# Nanobody variants against a DUF3168 domain-containing protein

## Target surface and starting design

The nanobody covered a surface of the DUF3168 domain-containing protein made of two helical stretches and nearby loops, where charged and polar side chains lay among hydrophobic ones. All structures and outcomes described here were computed from models of the binding interface, and none was measured.

Target sequence: MNISEELQRYLYAKLRTVPEVLTLAGGRVYDRVPDNATFPYVSFGPSDIVDDGAECIEAETHTIQLDVWSRAVGKGECKNITDGVKKALIRDTPALSDNAIVEMTVPYCQVVTDPDGLTSHGIIQVEIKVEIA

Starting nanobody: QVQLVESGGGLVQPGGSLRLSCAASGFTFDEFAMNWVRQPPGKGLEWVSGIHIDGDGTTYADSVEGRFTIIRDNDKKMVYLQMTSLKTEDTAVYYCARYVDYSGDQPRWHEGQGTQVTVSS

The two are predicted to dock like this:
Amino acid sequence: MNISEELQRYLYAKLRTVPEVLTLAGGRVYDRVPDNATFPYVSFGPSDIVDDGAECIEAETHTIQLDVWSRAVGKGECKNITDGVKKALIRDTPALSDNAIVEMTVPYCQVVTDPDGLTSHGIIQVEIKVEIA
Amino acid sequence: QVQLVESGGGLVQPGGSLRLSCAASGFTFDEFAMNWVRQPPGKGLEWVSGIHIDGDGTTYADSVEGRFTIIRDNDKKMVYLQMTSLKTEDTAVYYCARYVDYSGDQPRWHEGQGTQVTVSS
């Protein structure tokens, strides 16, 4: 299993049990969002990998975006779910089977309203530095 | 019409066990995560536990983790809360609840009439 797949599986399992995700979003976490998805939900957005190694050390930095989608009145529902996800991730020290995770952080986290004026969008960018075995 | 009916509460000594049950009707049960919330004497509602629609994801408040187990049966439209190692602090009215929406800074719930759990020597 490659590092990217392992990280996504880890995040998927973690997200489904974040209290705010389970209670407010029914644990709805998607890689591919269904056509008639029930709001609110969390989805995996863009990801990126950058070589971050040095001589004698193989390392990569993965950036994975998580998206929270809400159509409740106002931003409160979206903010609560987004904050719950952020808190869960910054308190975590994940371990991968074949690789050591050096650091997991959330350098960017914002809730905005989409142009339709009806959908609140929580944007969470997760940065994970991995030492490759 | 949404109906949630809790049962199984009672008086128990500290360290004891109880199993709460919730019968659900009037909605598509397997499309909703289900929760237990409780109201201790003189306090507001406190979330206790939640369970994913298919039963494979659960989460618990810190105060009950390791002692309580939430279970659902989608065929029977039932939610259960198995409580062990009960403490006097667990004394409360327990409600089976379905999340409705978010109002201001608080979630809103559909909940039943509740079942009283009293933990006393």
């Amino acid at each position: 299993m490659n590092i990217s797949e392992e990280l996504q599986r880890y995040l998927y399992a973690k997200l489904r049990t974040v209290p705010e995700v389970l209670t407010l979003a029914g644990g709805r976490v998607y890689d591919r969002v269904p056509d008639n998805a029930t709001f609110p939900y969390v989805s995996f957005g863009p990801s990126d990998i950058v070589d971050d190694g040095a001589e004698c050390i193989e390392a990569e930095t993965h950036t994975i975006q998580l998206d929270v989608w809400s159509r409740a009145v106002g931003k409160g529902e979206c903010k609560n779910i987004t904050d719950g996800v952020k808190k869960a991730l910054i308190r975590d020290t994940p371990a991968l089977s074949d690789n050591a995770i050096v650091e997991m952080t959330v350098p960017y986290c914002q809730v905005v309203t989409d142009p339709d004026g009806l959908t609140s969008h929580g944007i969470i960018q997760v940065e994970i530095k991995v030492e490759i075995a | 019409q949404v109906q949630l009916v809790e049962s199984g509460g009672g008086l128990v000594q500290p360290g004891g066990s109880l199993r709460l049950s919730c019968a659900a009707s009037g909605f598509t049960f397997d499309e909703f995560a289900m929760n237990w919330v409780r109201q201790p004497p003189g306090k507001g509602l406190e979330w206790v536990s939640g369970i994913h629609i298919d039963g494979d994801g659960t989460t618990y408040a810190d105060s009950v983790e390791g002692r309580f187990t939430i279970i659902r049966d989608n065929d029977k439209k039932m939610v259960y809360l198995q409580m062990t190692s009960l403490k006097t602090e667990d004394t409360a009215v327990y409600y089976c609840a379905r999340y409705v929406d978010y109002s201001g800074d608080q979630p809103r719930w559909h909940e039943g009439q509740g079942t009283q759990v009293t933990v006393s020597s």

Residues were numbered sequentially along each chain, without an antibody numbering scheme. On the target, one helical stretch supplied R16, T17, P19, L22, T23 and L24, the following loop supplied G26, G27 and R28, and the other stretch supplied G76, E77 and N80. Each mutant carried one nanobody edit and was compared with its parent, the best design up to that point.

## H52S

The CDR2 edit H52S improved predicted binding and was carried forward. Histidine had hydrogen-bonded to target R16 and lain against R16 and G27, whereas serine kept only the hydrogen bond. Binder I53 gained packing and a backbone hydrogen bond with target G26, and binder T59 reached target P19, although binder D56 lost its salt bridge to target R16. The smaller side chain may have let CDR2 settle closer.

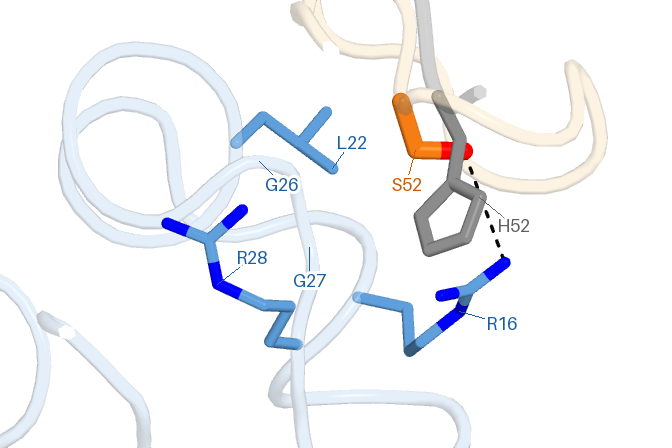
H52S, with the old side chain in gray, the new one in orange and target R16, L22, G26, G27 and R28 in blue. Each close-up shows one of several predicted models, with close polar atoms joined by dashes; the text counts only contacts that most of the models share.

## W109E

With W109E in CDR3, predicted affinity fell sharply. Tryptophan had rested on target T23, and the glutamate mutant could not be placed reliably. A short, charged side chain was probably a poor substitute for the broad aromatic ring.

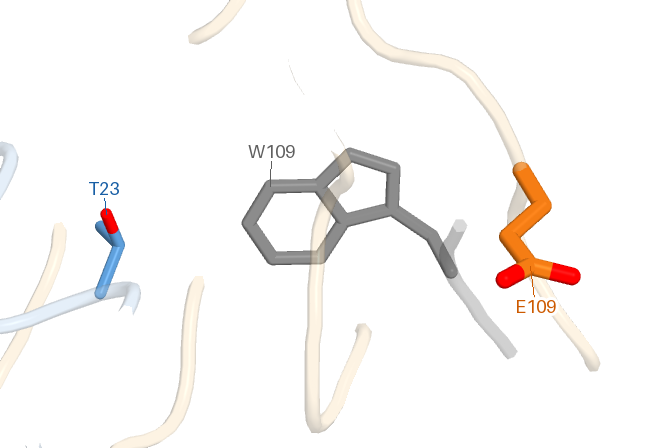
W109E beside target T23, with the mutant laid onto the parent's pose.

## T59L

The T59L mutant, edited at the end of CDR2, far outperformed the parent in silico and replaced it. Threonine had hydrogen-bonded to the backbone of target T17 and contacted P19 and L22. Leucine gave up the bond but packed against all three. Binder A33 also gained contact with target L22, while binder W47 lost target P19. This largely nonpolar patch apparently suited a hydrophobic side chain better than a hydroxyl.

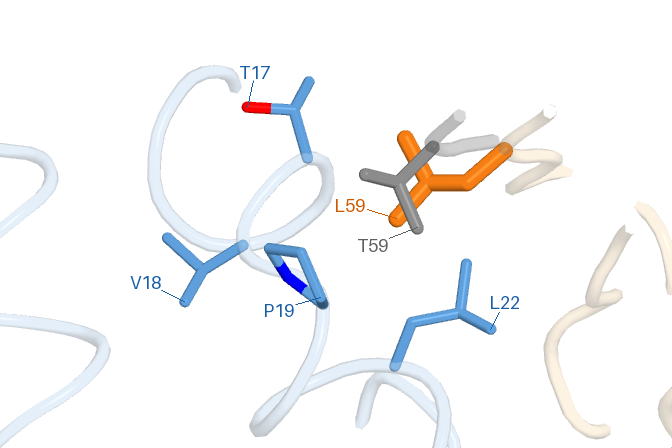
T59L with target T17, V18, P19 and L22.

## T58F

Predicted binding was essentially unchanged by T58F in CDR2, and the edit was not kept. Threonine had only grazed target L22, and phenylalanine made similarly marginal contact with T17 and L22, so the ring added little to the interface.

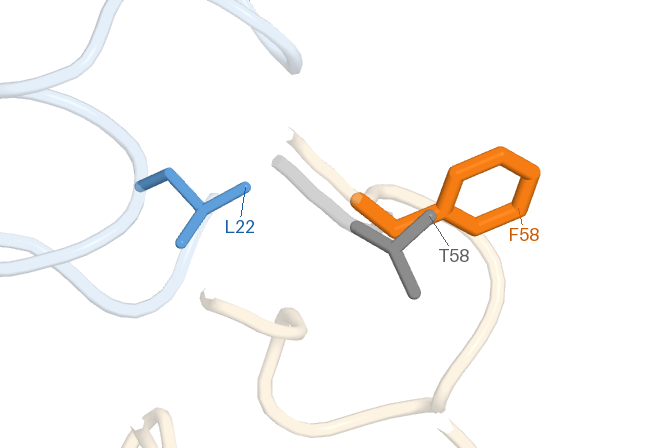
T58F near target L22.

## P107T

P107T in CDR3 reduced predicted binding. Both side chains lay at the fringe of target L24, and threonine also brushed N80. Elsewhere, binder Y102 lost its hydrogen bond to target N80, and binder L59 lost contact with target L22. Proline's rigidity may have helped hold the loop in position.

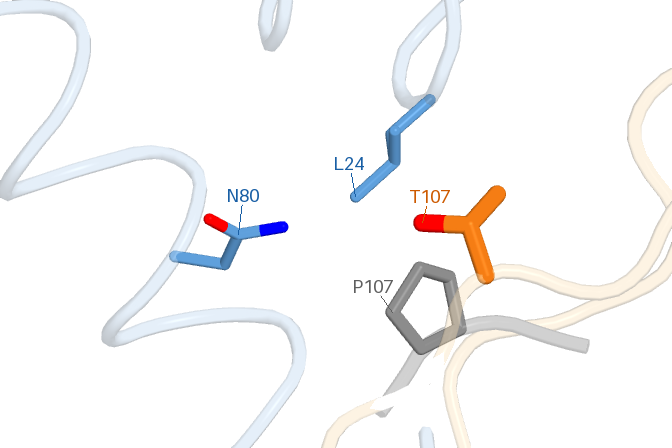
P107T with target L24 and N80.

## Y102R

Predicted affinity dropped steeply with Y102R, also in CDR3. Tyrosine had lain across target G76, E77 and N80 and hydrogen-bonded to N80, but the mutant had no dependable binding geometry. Despite the nearby negative charge of target E77, a flexible, positive side chain seemingly could not stand in for the ring.

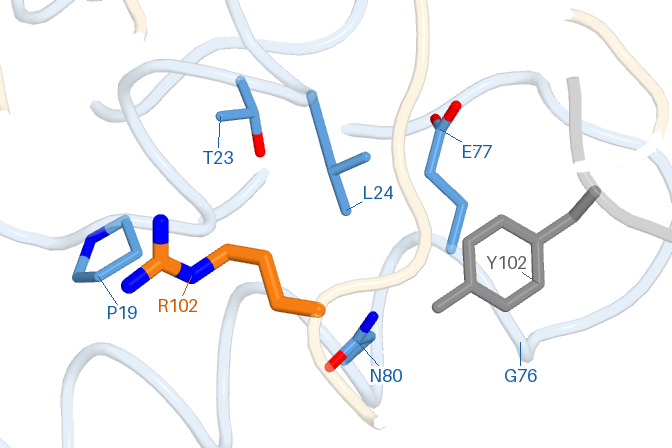
Y102R laid onto the parent's pose, with target residues including G76, E77 and N80.

## I51R

The CDR2 mutant I51R underperformed the parent in silico. Either residue made only glancing contact with target L22, and binder A33 gained packing against target G26. These contacts did not explain the decline.

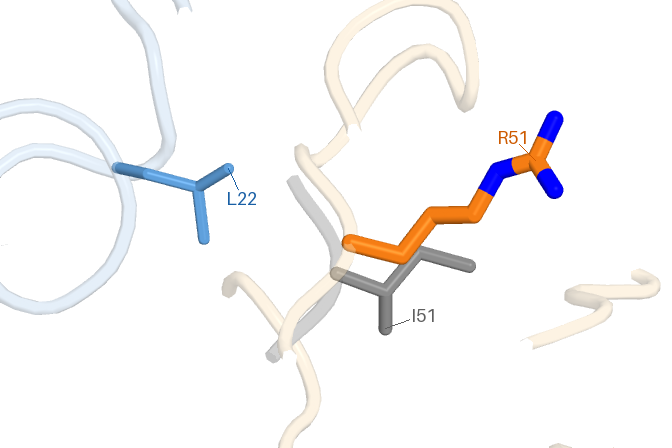
I51R near target L22.

## G57A

Predicted affinity rose with G57A in CDR2, and this mutant became the parent. Glycine had scarcely reached target R16 and L22, whereas alanine packed against R16. The added methyl group appeared to outweigh a lost contact between binder L59 and target L22.

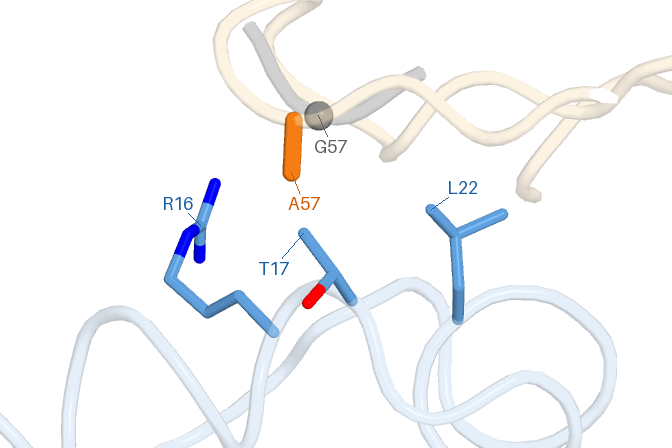
G57A with target R16, T17 and L22.

## I53F

I53F in CDR2 left predicted binding about the same, so the parent was retained. The backbone hydrogen bond to target G26 persisted, while the residue's packing shifted from G26 to G27 and R28. Binder A33 also picked up target G26. A bond made through the backbone may explain why either side chain served.

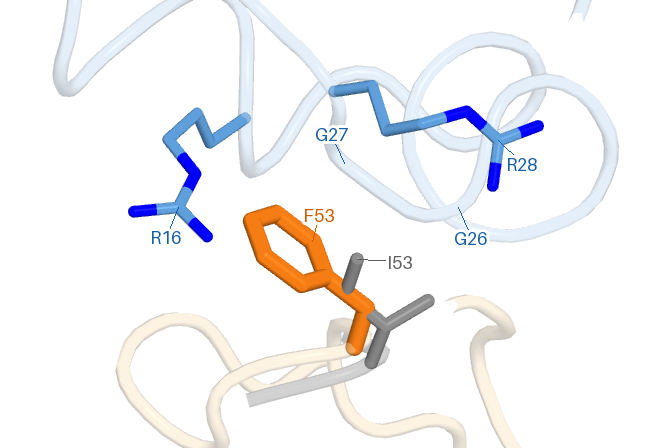
I53F with target R16, G26, G27 and R28.

## Y99F

The CDR3 edit Y99F greatly reduced predicted binding. Phenylalanine still rested against target L24 but lacked the hydroxyl that had bonded to E77. Binder Y102 gained contact with target L24 while losing its packing on G76 and E77 and its hydrogen bond to N80. The hydroxyl probably helped align both tyrosines with the target.

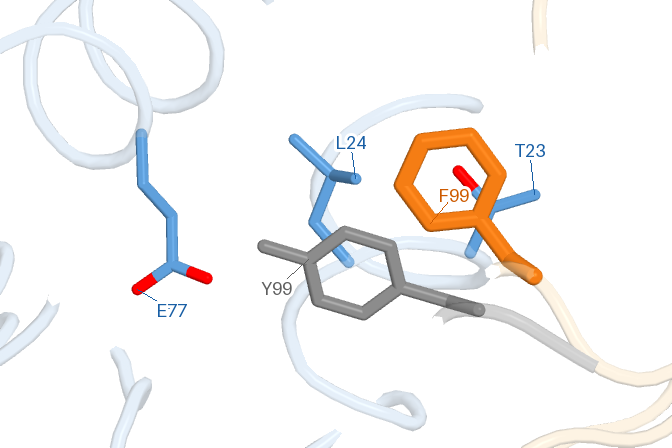
Y99F with target T23, L24 and E77.

## A33N

The CDR1 mutant A33N fell far behind the parent in silico. Alanine had sat against target L22, and with asparagine the modelled complex became uncertain. There may have been too little room for a larger, polar group.

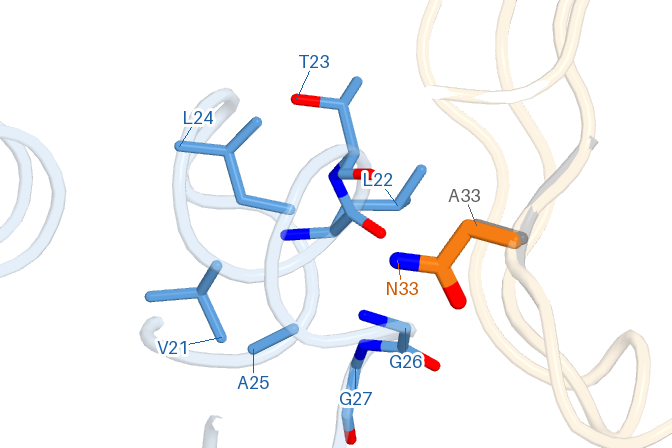
A33N laid onto the parent's pose, with target V21 through G27.

## G104H

After G104H in CDR3, predicted affinity was much lower. Glycine had skimmed target G76, whereas histidine found no consistent partner, and binder Y102 lost its hydrogen bond to target N80. Glycine may have allowed a loop shape that supported this bond.

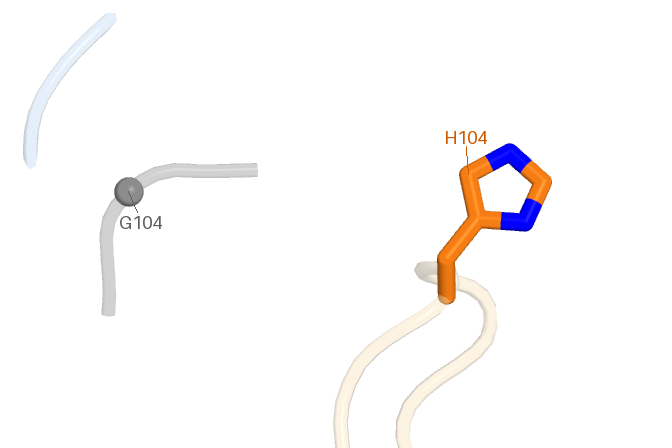
G104H with the parent laid onto the mutant's pose and no target residue close enough to be drawn.

## N35Q

N35Q, at the end of CDR1, made no appreciable difference to predicted binding and was not carried forward. The longer amide turned a faint contact with target T23 into packing, and binder W109 gained contact with target L24. Additional contact alone was thus no guarantee of improvement.

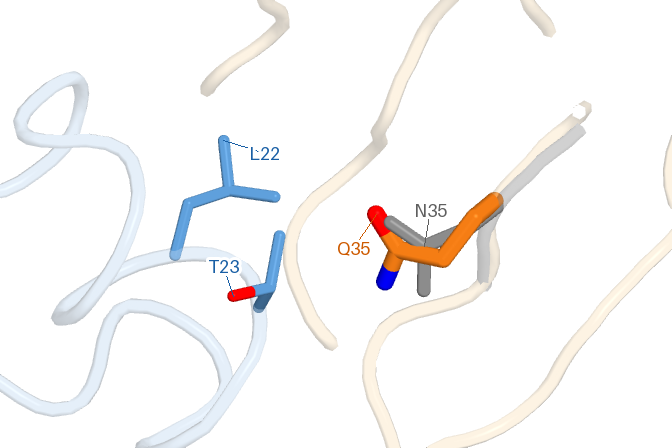
N35Q with target L22 and T23.

## A33L

Predicted binding was severely reduced by A33L in CDR1. Where alanine had fitted against target L22, leucine left the nanobody without a well-defined placement. Because polar asparagine and nonpolar leucine fared alike, size was the likelier constraint.

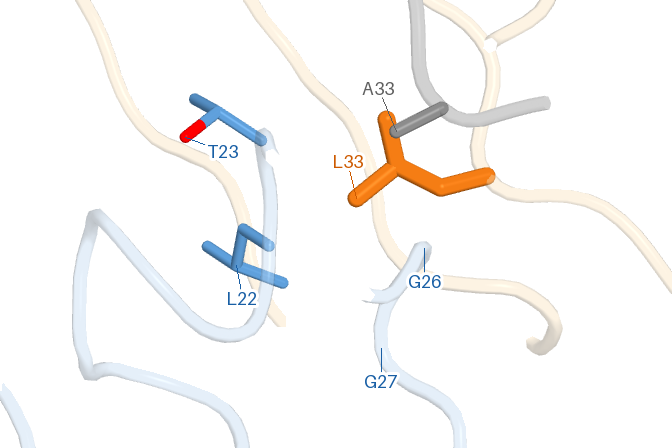
A33L with target L22, T23, G26 and G27.

## Y99A

The CDR3 mutant Y99A underperformed by a wide margin in silico. Alanine lost both the packing on target L24 and the hydrogen bond to E77, and only just reached T23. Binder Y102 gained contact with target L24, as it had in Y99F. Both edits pointed to a need for the complete tyrosine, hydroxyl included.

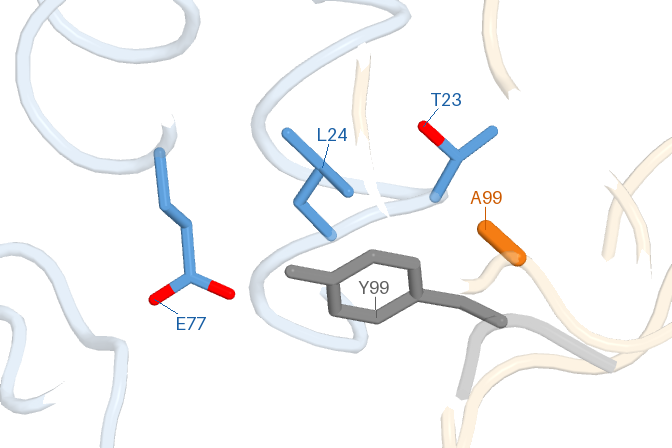
Y99A with target T23, L24 and E77.

## N35E

N35E caused a large fall in predicted affinity. Asparagine had made slight contact with target T23, and no trustworthy arrangement emerged for the mutant. Since the similarly sized glutamine had been tolerated, the negative charge was the probable cause.

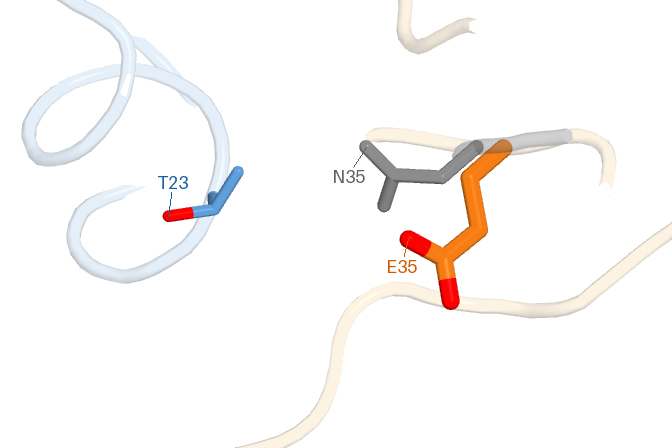
N35E near target T23.

## S52F

With S52F in CDR2, predicted binding was strongly reduced. Phenylalanine exchanged serine's hydrogen bond to target R16 for packing on R16, V21, L22 and G27. Binder A33 took over the backbone bond and packing with target G26 from binder I53. Binder L59 regained target L22, but binder Y102 stopped packing on target N80. The extra nonpolar contact apparently could not offset the lost bond to target R16 and the rearrangement around the ring.

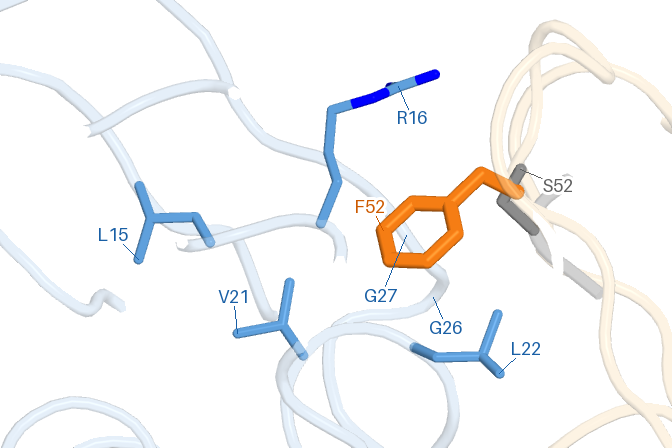
S52F with target L15, R16, V21, L22, G26 and G27.

## S52M

The S52M mutant performed far below the parent in silico. Methionine contacted target R16, L22 and G27 without the hydrogen bond, and binder A57 lost its packing on target R16. New contacts from binder A33, L59 and Y102 to target G26, L22 and L24, respectively, did not compensate. Together with histidine and phenylalanine, this suggested that the position suited a residue both small and able to hydrogen-bond.

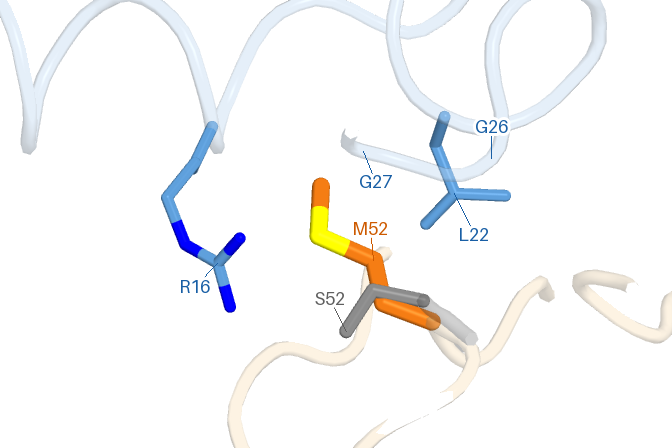
S52M with target R16, L22, G26 and G27.

## The combined H52S, T59L and G57A design

The best design carried H52S, T59L and G57A. It far outperformed the starting nanobody in silico, and its interface was predicted with confidence.

Final nanobody: QVQLVESGGGLVQPGGSLRLSCAASGFTFDEFAMNWVRQPPGKGLEWVSGISIDGDATLYADSVEGRFTIIRDNDKKMVYLQMTSLKTEDTAVYYCARYVDYSGDQPRWHEGQGTQVTVSS

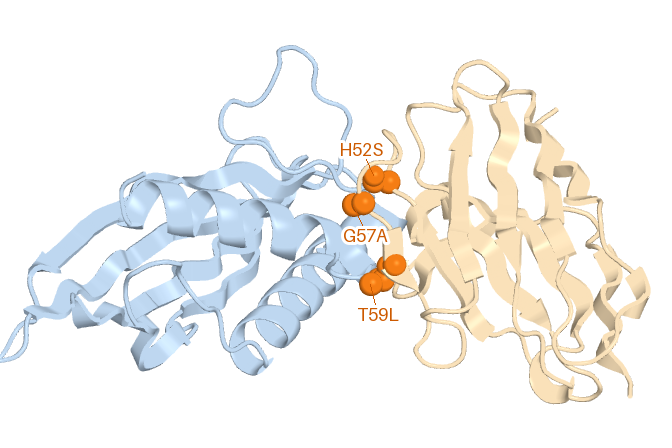
The whole final complex, with the target in pale blue, the binder in pale orange and the side chains changed by H52S, T59L and G57A as orange spheres.

## What the predictions favored on this target

Around target R16, the predictions favored compact CDR2 side chains: binder S52 for a hydrogen bond, D54 for a salt bridge and A57 for packing. The adjacent target loop was held through the binder's backbone, with binder I53 bonded to target G26 and binder E31 to target R28. Near target P19, hydrophobic leucine was much preferred to threonine at binder position 59, while target L22 was best met by a small alanine at binder position 33.

In CDR3, the predictions favored two tyrosines. Binder Y99 linked target L24 and E77, and binder Y102 covered target G76, E77 and N80 while hydrogen-bonding to N80. Binder G104 and P107 appeared to support that arrangement despite making little contact themselves.

The predictions argued against bulk at binder positions 33 and 52, glutamate in place of N35 or W109, arginine in place of I51, and edits that removed or unsettled either tyrosine. Larger neutral residues at binder positions 35, 53 and 58 were tolerated but brought no clear gain in predicted binding.